# Mutating a nanobody against aspartate 1-decarboxylase

The target is bacterial aspartate 1-decarboxylase: MLRTFLRAKIHRARVTRCDMDYVGSVSIDRDLLEACDLLPLEQVDVYNITRGTRLTTYCIPGPPGSGEIGLNGAAAHLAKVGDLVIVAAYCHLDREDIPHHRARIVLVDGANRVAQVREQTPFDLPDQEA

The starting binder is a nanobody (VHH): EVQLLESGGGEVQPGGSLRLSCAASGFTVSDYQMSWYRQAPGKQREWVSTITRSGSTSYAESVKGRFTISRDNAKNTLYLQMSSLRAEDTAVYYCAKDGIGGSSSYYDDRDYWGQGTLVTVKP

Computed backbone of the complex, before any changes:
Amino acid sequence: MLRTFLRAKIHRARVTRCDMDYVGSVSIDRDLLEACDLLPLEQVDVYNITRGTRLTTYCIPGPPGSGEIGLNGAAAHLAKVGDLVIVAAYCHLDREDIPHHRARIVLVDGANRVAQVREQTPFDLPDQEA
Amino acid sequence: EVQLLESGGGEVQPGGSLRLSCAASGFTVSDYQMSWYRQAPGKQREWVSTITRSGSTSYAESVKGRFTISRDNAKNTLYLQMSSLRAEDTAVYYCAKDGIGGSSSYYDDRDYWGQGTLVTVKP
């Protein structure tokens, strides 16, 4: 039995571009994709914190170090430049992999650059020591 | 074939400085995001610093202003310059090749870690 878990998240990035005339996708600074272990064409959800909208799309790489978060095509109707978003990706784990799962969480600064990198497990407890 | 060999750890007094090195083989460091992590005894590993492929750097809040990550692409080596060391910086420090990425089409989703180098800041 496979269960679905958060695999990667870019937390509170700002939308830098909305382009209704481009093919639908989310364009993400390649540095951010790599920090989150996201490959081009992977399915992602975009949760718009500012407007409360949600969409599912795929990611494409933007220029490394640019801070780009671009919503393209139909996705551009659901956002404006400057909105705060969460980009999330999920994975399917079997029972044996769940105890070893580590979700990758990337927090960004005001320029959408990697500010913090965190790992989170399903069973992680605060201050748990061996 | 991927290997990461950390060095430069040791004992130091509070306020002291150390430079950690991570010699990489089996890949080109500038093609990947590279990071330093640390683990104190009985604690979970903790992210310390990252240098992205484009060269942007970031730091955990606890080390910001005191540590500097860099790389030397000619030597294929990652560095962590640590200054103003404190007792809470005592840990085993690991360099890491972070997951997938780089300029090649080769896919490798494994993080690679060195064996670590111990930094001890005396009380």
């Amino acid at each position: 039995m496979l269960r679905t878990f958060l695999r990667a998240k870019i937390h509170r990035a700002r939308v830098t571009r909305c382009d209704m005339d481009y093919v639908g996708s989310v364009s993400i600074d390649r540095d951010l994709l790599e920090a989150c272990d996201l490959l081009p064409l992977e399915q992602v959800d975009v949760y718009n914190i500012t407007r409360g909208t949600r969409l599912t799309t795929y990611c494409i790489p933007g220029p490394p170090g640019s801070g780009e978060i671009g919503l393209n095509g139909a996705a551009a109707h659901l956002a404006k430049v400057g909105d705060l978003v969460i980009v999330a990706a999920y994975c399917h784990l079997d029972r044996e992999d769940i105890p070893h799962h580590r979700a990758r969480i990337v927090l960004v600064d005001g320029a959408n650059r990697v500010a913090q990198v965190r790992e989170q497990t399903p069973f992680d407890l605060p201050d748990q020591e061996a | 074939e991927v290997q990461l060999l950390e060095s430069g750890g040791g004992e130091v007094q509070p306020g002291g400085s150390l430079r950690l090195s991570c010699a990489a083989s089996g890949f080109t460091v500038s093609d990947y995001q590279m990071s330093w992590y640390r683990q104190a005894p009985g604690k979970q590993r903790e992210w310390v610093s990252t240098i992205t492929r484009s060269g942007s750097t970031s730091y955990a809040e606890s080390v910001k202003g005191r540590f500097t990550i860099s790389r030397d692409n000619a030597k294929n080596t990652l560095y962590l310059q640590m200054s103003s060391l404190r007792a809470e910086d005592t840990a085993v420090y690991y360099c890491a090749k972070d997951g997938i990425g780089g300029s090649s089409s080769y896919y490798d989703d494994r993080d690679y870690w060195g064996q670590g180098t111990l930094v001890t800041v005396k009380p």

Residues are numbered sequentially along each chain, without an antibody scheme. The binder's CDR2 loop meets an acidic helical patch on the target, Asp31 and Glu34, and the stretch from Val114 to Gln116. Its CDR3 loop reaches the target's Asp37 to Leu39 loop and Arg104.

All structures here are computed, and every effect on binding is a judgement from the modelled interface rather than a measurement. Each mutant is made from, and compared with, the best design so far, called the baseline.

## CDR2 and its neighbouring loops

What does Ser58→Arg do, where the binder's serine rests against target Val114 and Ala115? It is expected to hurt, and the baseline stays. The mutant has no reliable placement on the target, so its contacts are unknown. A long, charged side chain may suit this small nonpolar patch poorly.

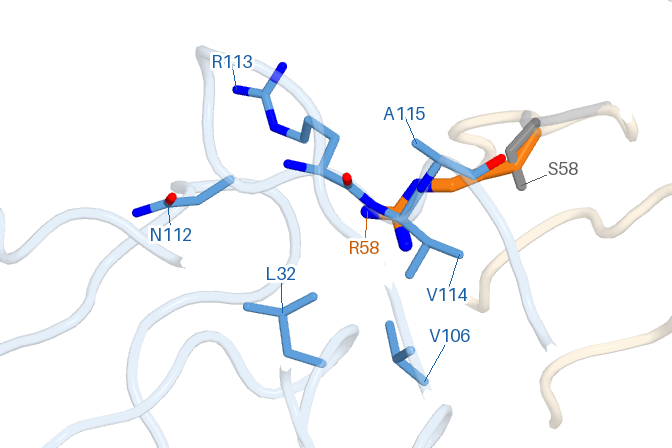
Ser58→Arg is overlaid on the baseline pose near target Arg113, Val114 and Ala115, with the old side chain gray, the new one orange and target residues blue. Throughout, dashed lines are the polar contacts of just the one model drawn; only those that persist from model to model count as bonds in the text.

How do Ser54→Tyr and Asp98→Gly fare together? Binder Ser54 hydrogen-bonds to target Asp31 and touches Pro64, while binder Asp98 only grazes target Asp37 and Arg104. Predicted binding is greatly reduced, and both mutations are dropped. No dependable pose emerges. Losing the serine's hydrogen bond could matter, but this pair cannot separate the two effects.

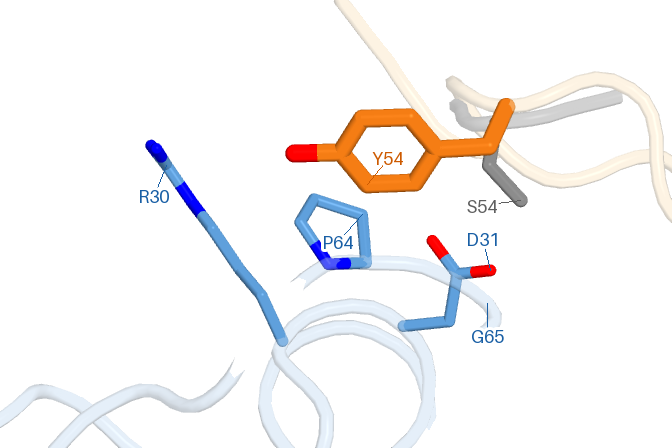
Ser54→Tyr is overlaid on the baseline pose beside target Arg30, Asp31, Pro64 and Gly65.

What about Gln33→Ile with Thr52→Lys? The glutamine, in CDR1, lies against target Ala35, and the threonine touches and hydrogen-bonds to target Asp31. The pair is expected to hurt badly and is discarded. Its pose is uncertain. Lysine complements aspartate in charge, but may be too long to replace a close hydroxyl contact, and the isoleucine may share the blame.

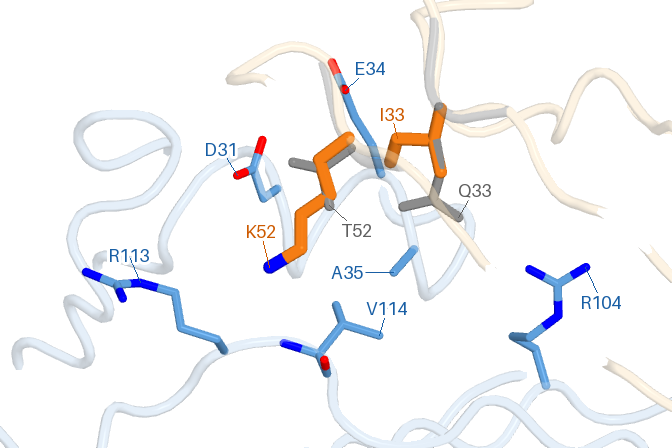
Thr52→Lys and Gln33→Ile are overlaid on the baseline pose near target Asp31, Glu34 and Ala35.

## CDR3 and the end of CDR2

What follows from Tyr59→Ile plus Gly101→Asn? The tyrosine makes a backbone hydrogen bond to target Gln116, and the glycine brushes target Glu34. Predicted binding is reduced, so neither is kept. The new contacts cannot be assigned. Either mutation might alter the local backbone, since isoleucine branches close to it and asparagine is less flexible than glycine.

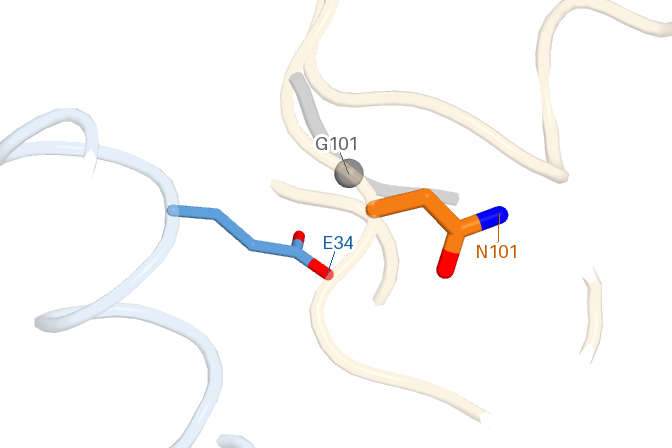
Gly101→Asn is shown with target Glu34.

How does the interface respond to Gly102→Ala and Asp111→Asn? The glycine hardly reaches target Arg30. The aspartate forms a salt bridge with target Arg104, but also sits near the like-charged target Glu119. This mutant is expected to hurt and is set aside. Its placement is unclear, though removing the charge may cost more in attraction than it saves in repulsion. The alanine's part is unknown.

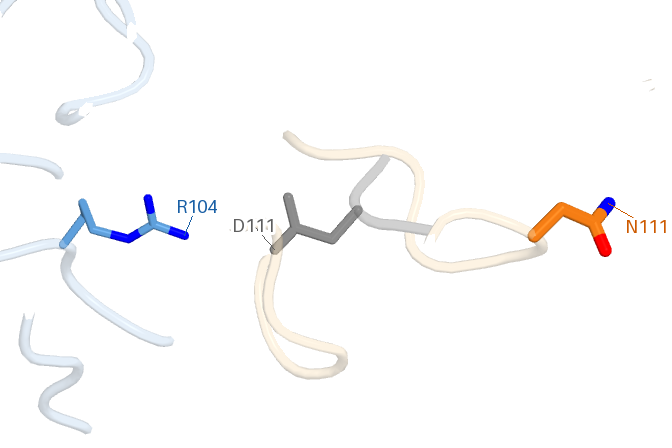
Asp111→Asn is overlaid on the baseline pose next to target Arg104.

## The hydroxyl side chains of CDR2

Does Thr52→Ser alone matter, given that the threonine touches and hydrogen-bonds to target Asp31? Predicted binding is reduced, and threonine stays. Serine retains a hydroxyl, but there is no trustworthy pose to show how it is used. In this baseline, threonine's methyl group may help orient the bond.

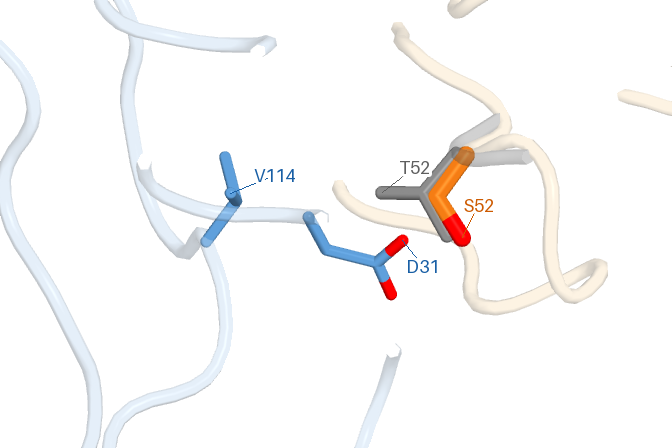
Thr52→Ser is overlaid on the baseline pose near target Asp31 and Val114.

What happens with Tyr59→Ser, where the binder bonds through its backbone to target Gln116? The mutation is expected to hurt and is not kept. The mutant's contacts are unresolved, and the old bond does not explain the result, because serine has the same backbone atoms. Both mutants lacking this tyrosine fare worse, so its ring may support the binder's own structure.

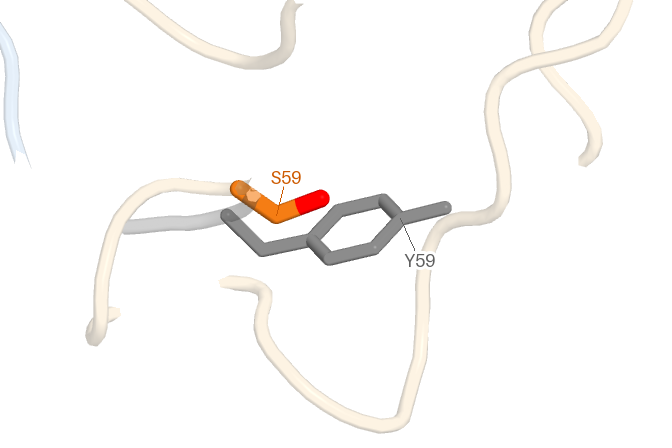
Tyr59→Ser is shown with no target residue close enough to draw.

How does Ser54→Tyr do when paired with Tyr107→Phe? The serine contacts target Asp31 and Pro64, and binder Tyr107 leans on target Leu39. Predicted binding is reduced, leaving the baseline as it is. No firm pose is found. Phenylalanine keeps the ring that could meet the leucine, which casts suspicion on position 54 without isolating it.

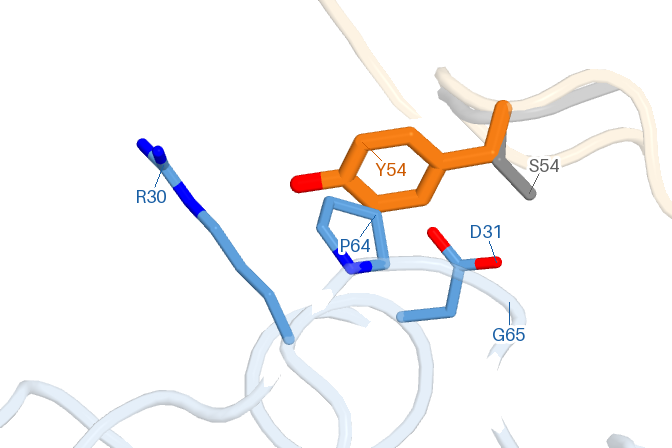
Ser54→Tyr is superimposed on the baseline pose among target Arg30, Asp31, Pro64 and Gly65.

And what of Ser54→Glu, replacing that same hydrogen-bond partner of target Asp31? It is expected to hurt, and serine remains. With the pose in doubt, the reason is an inference: glutamate is larger, normally cannot donate a side-chain hydrogen bond, and would bring negative charge next to an aspartate.

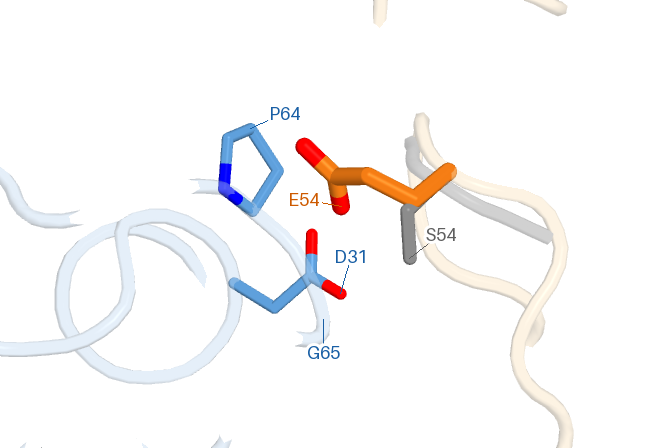
Ser54→Glu is overlaid on the baseline pose beside target Asp31, Pro64 and Gly65.

## Around target Asp37 and Asp31

What is the effect of Gly99→Ala, at a CDR3 glycine that only skims target Asp37? Predicted binding is sharply reduced, and the mutation is dropped. The mutant cannot be placed with confidence, and so faint an original contact does not explain the loss. Alanine may disturb the shape CDR3 takes in this baseline while offering no new interaction.

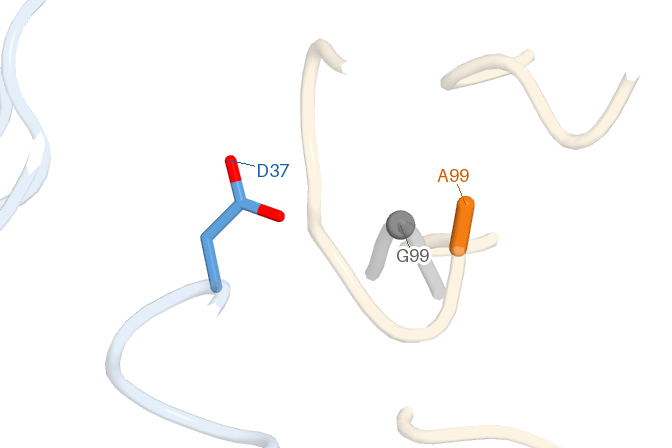
Gly99→Ala is shown with target Asp37.

What does Ser54→Tyr do by itself, in place of the serine touching target Asp31 and Pro64? It is expected to hurt severely, and the starting design remains the baseline. The pose is again unsettled, but this mutation evidently needs no partner to do harm. Tyrosine and glutamate both fare worse than serine, suggesting that the spot has room only for something small.

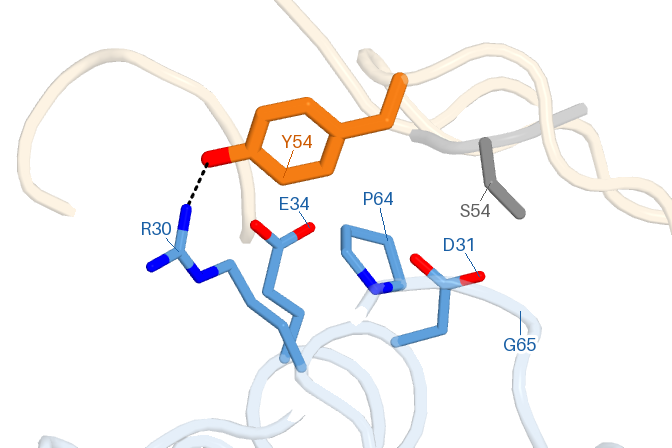
Ser54→Tyr is shown with target Arg30, Asp31, Glu34, Pro64 and Gly65.

How does Ser58→Tyr fare, where the serine lies against target Val114 and Ala115? Predicted binding is improved, and this mutant becomes the baseline. The tyrosine hydrogen-bonds to target Asp31 and fits against Asp31, Arg113 and Val114. Its rigid ring and terminal hydroxyl probably link the two target segments in a way that serine and arginine do not.

The pose also shifts. Binder Trp47 gains contact with target Val114, binder Arg53 settles against target Glu34, and binder Ser56 bonds to target Asp31. Binder Gln33 loses its packing against target Ala35, and binder Gln44 its hydrogen bond to target Asp124.

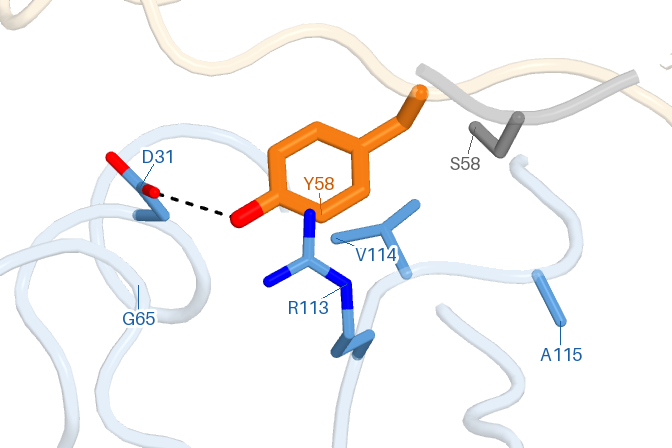
Ser58→Tyr is shown with target Asp31, Gly65, Arg113, Val114 and Ala115.

## CDR3 and the charged residues facing it

What comes of Asp98→Met with Gly99→Arg? In the shifted pose, the aspartate forms a salt bridge with target Arg104, while the glycine still just grazes target Asp37. The pair is expected to help, and both mutations join the baseline.

The methionine only brushes target Arg104 and the arginine only brushes target Asp37, so their direct contacts do not explain the gain. The pose moves again, and binder Thr57 gains a backbone hydrogen bond to target Arg113. Binder Gln33 trades a bond to the backbone of target Ala35 for packing against it, and binder Arg53 loses its packing against target Glu34. The benefit may lie in this reseating, with neither mutation separately credited.

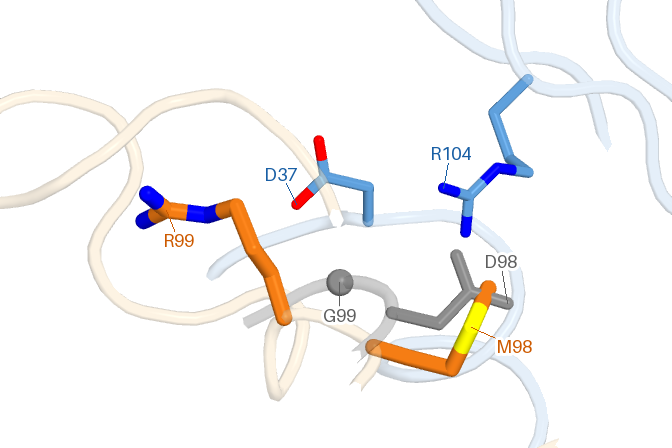
Gly99→Arg and Asp98→Met are shown with target Asp37 and Arg104.

What if Gln33→Tyr is combined with Gly101→Thr? The glutamine now rests on target Glu34 and Ala35, and the glycine has no lasting target contact. Predicted binding is greatly reduced, so neither is carried forward. There is no reliable pose to inspect. The ring may crowd the target helix, the threonine may restrict CDR3, or both.

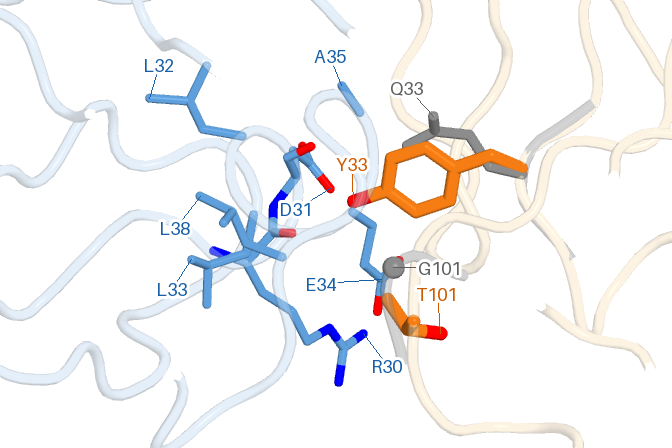
Gln33→Tyr and Gly101→Thr are overlaid on the baseline pose near target Asp31, Glu34, Ala35 and Leu38.

How do Thr52→Ser and Met98→Leu behave together? The threonine touches and hydrogen-bonds to target Asp31, and the methionine makes only glancing contact with target Arg104. Predicted binding is improved, and both enter the baseline.

The serine keeps the threonine's contacts, and the leucine sits against target Arg104. Binder Arg99 gains a hydrogen bond to the backbone of target Arg102, while binder Ser54 loses contact with target Pro64. Leucine may suit the nonpolar stem of the target arginine. Thr52→Ser alone is unfavorable in the starting design, but the setting has changed, so the credit cannot be divided.

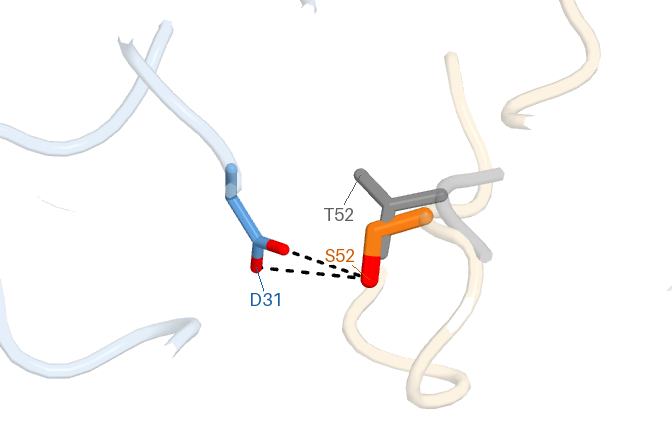
Thr52→Ser is shown with target Asp31.

What do Arg99→Lys and Gly101→Tyr do? Binder Arg99 lies against target Asp37, forms salt bridges with it and target Glu119, and bonds to the backbone of target Arg102, close to the like-charged target Arg104. Binder Gly101 makes a backbone hydrogen bond to target Asp37. The pair is expected to hurt greatly and is discarded.

In an altered pose, the lysine sits near the positive target Arg30, the tyrosine meets target Pro40, Ile60 and Pro61, and binder Leu98 leaves target Arg104. Lysine may be unable to reproduce arginine's spread of bonds, or the ring may redirect the loop.

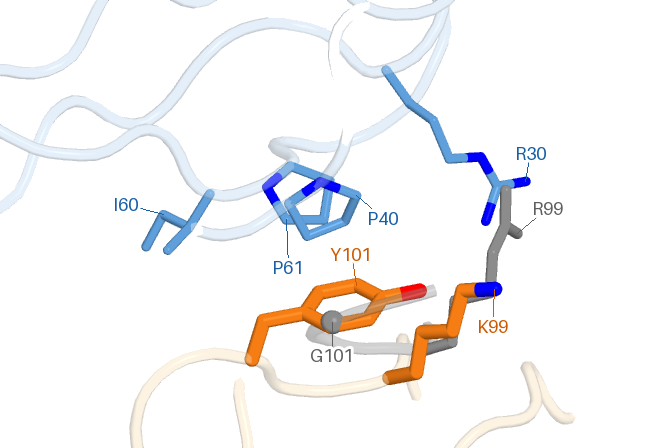
Gly101→Tyr and Arg99→Lys are shown near target Arg30, Pro40, Ile60 and Pro61, with the old binder overlaid on the new pose.

## The whole interface

The best design carries Thr52→Ser, Ser58→Tyr, Asp98→Leu and Gly99→Arg. Its predicted binding is greatly improved over the start, and its interface is modelled with confidence.

Its sequence is: EVQLLESGGGEVQPGGSLRLSCAASGFTVSDYQMSWYRQAPGKQREWVSTISRSGSTYYAESVKGRFTISRDNAKNTLYLQMSSLRAEDTAVYYCAKLRIGGSSSYYDDRDYWGQGTLVTVKP

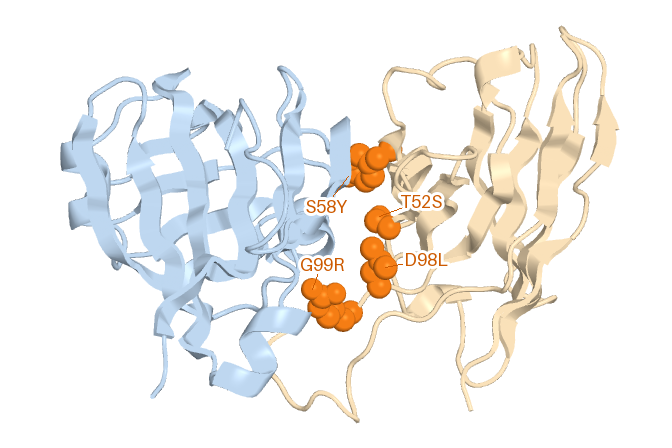
The final complex shows the target in pale blue, the binder in pale orange and the side chains that differ from the start as orange spheres.

The predictions favor a binder that surrounds target Asp31 with hydroxyl groups: serines at 52 and 56, and a tyrosine at 58 whose ring also covers target Arg113 and Val114. Beside them, binder Trp47 supplies a broad aromatic face for target Val114 to Val117, and binder Gln33 and Arg53 engage target Glu34.

In CDR3, they favor leucine at 98 and aspartate at 111 against target Arg104, with arginine at 99 bridging target Asp37 and Glu119. Glycines at binder positions 101 and 102 offer their backbones to target Asp37.

They argue against bulky or acidic residues at binder position 54, arginine at 58, alanine at 99 and loss of Tyr59. Lysine at 52 and replacements of binder Gln33, Gly101, Gly102 or Asp111 also look unfavorable, though that evidence comes only from paired mutations.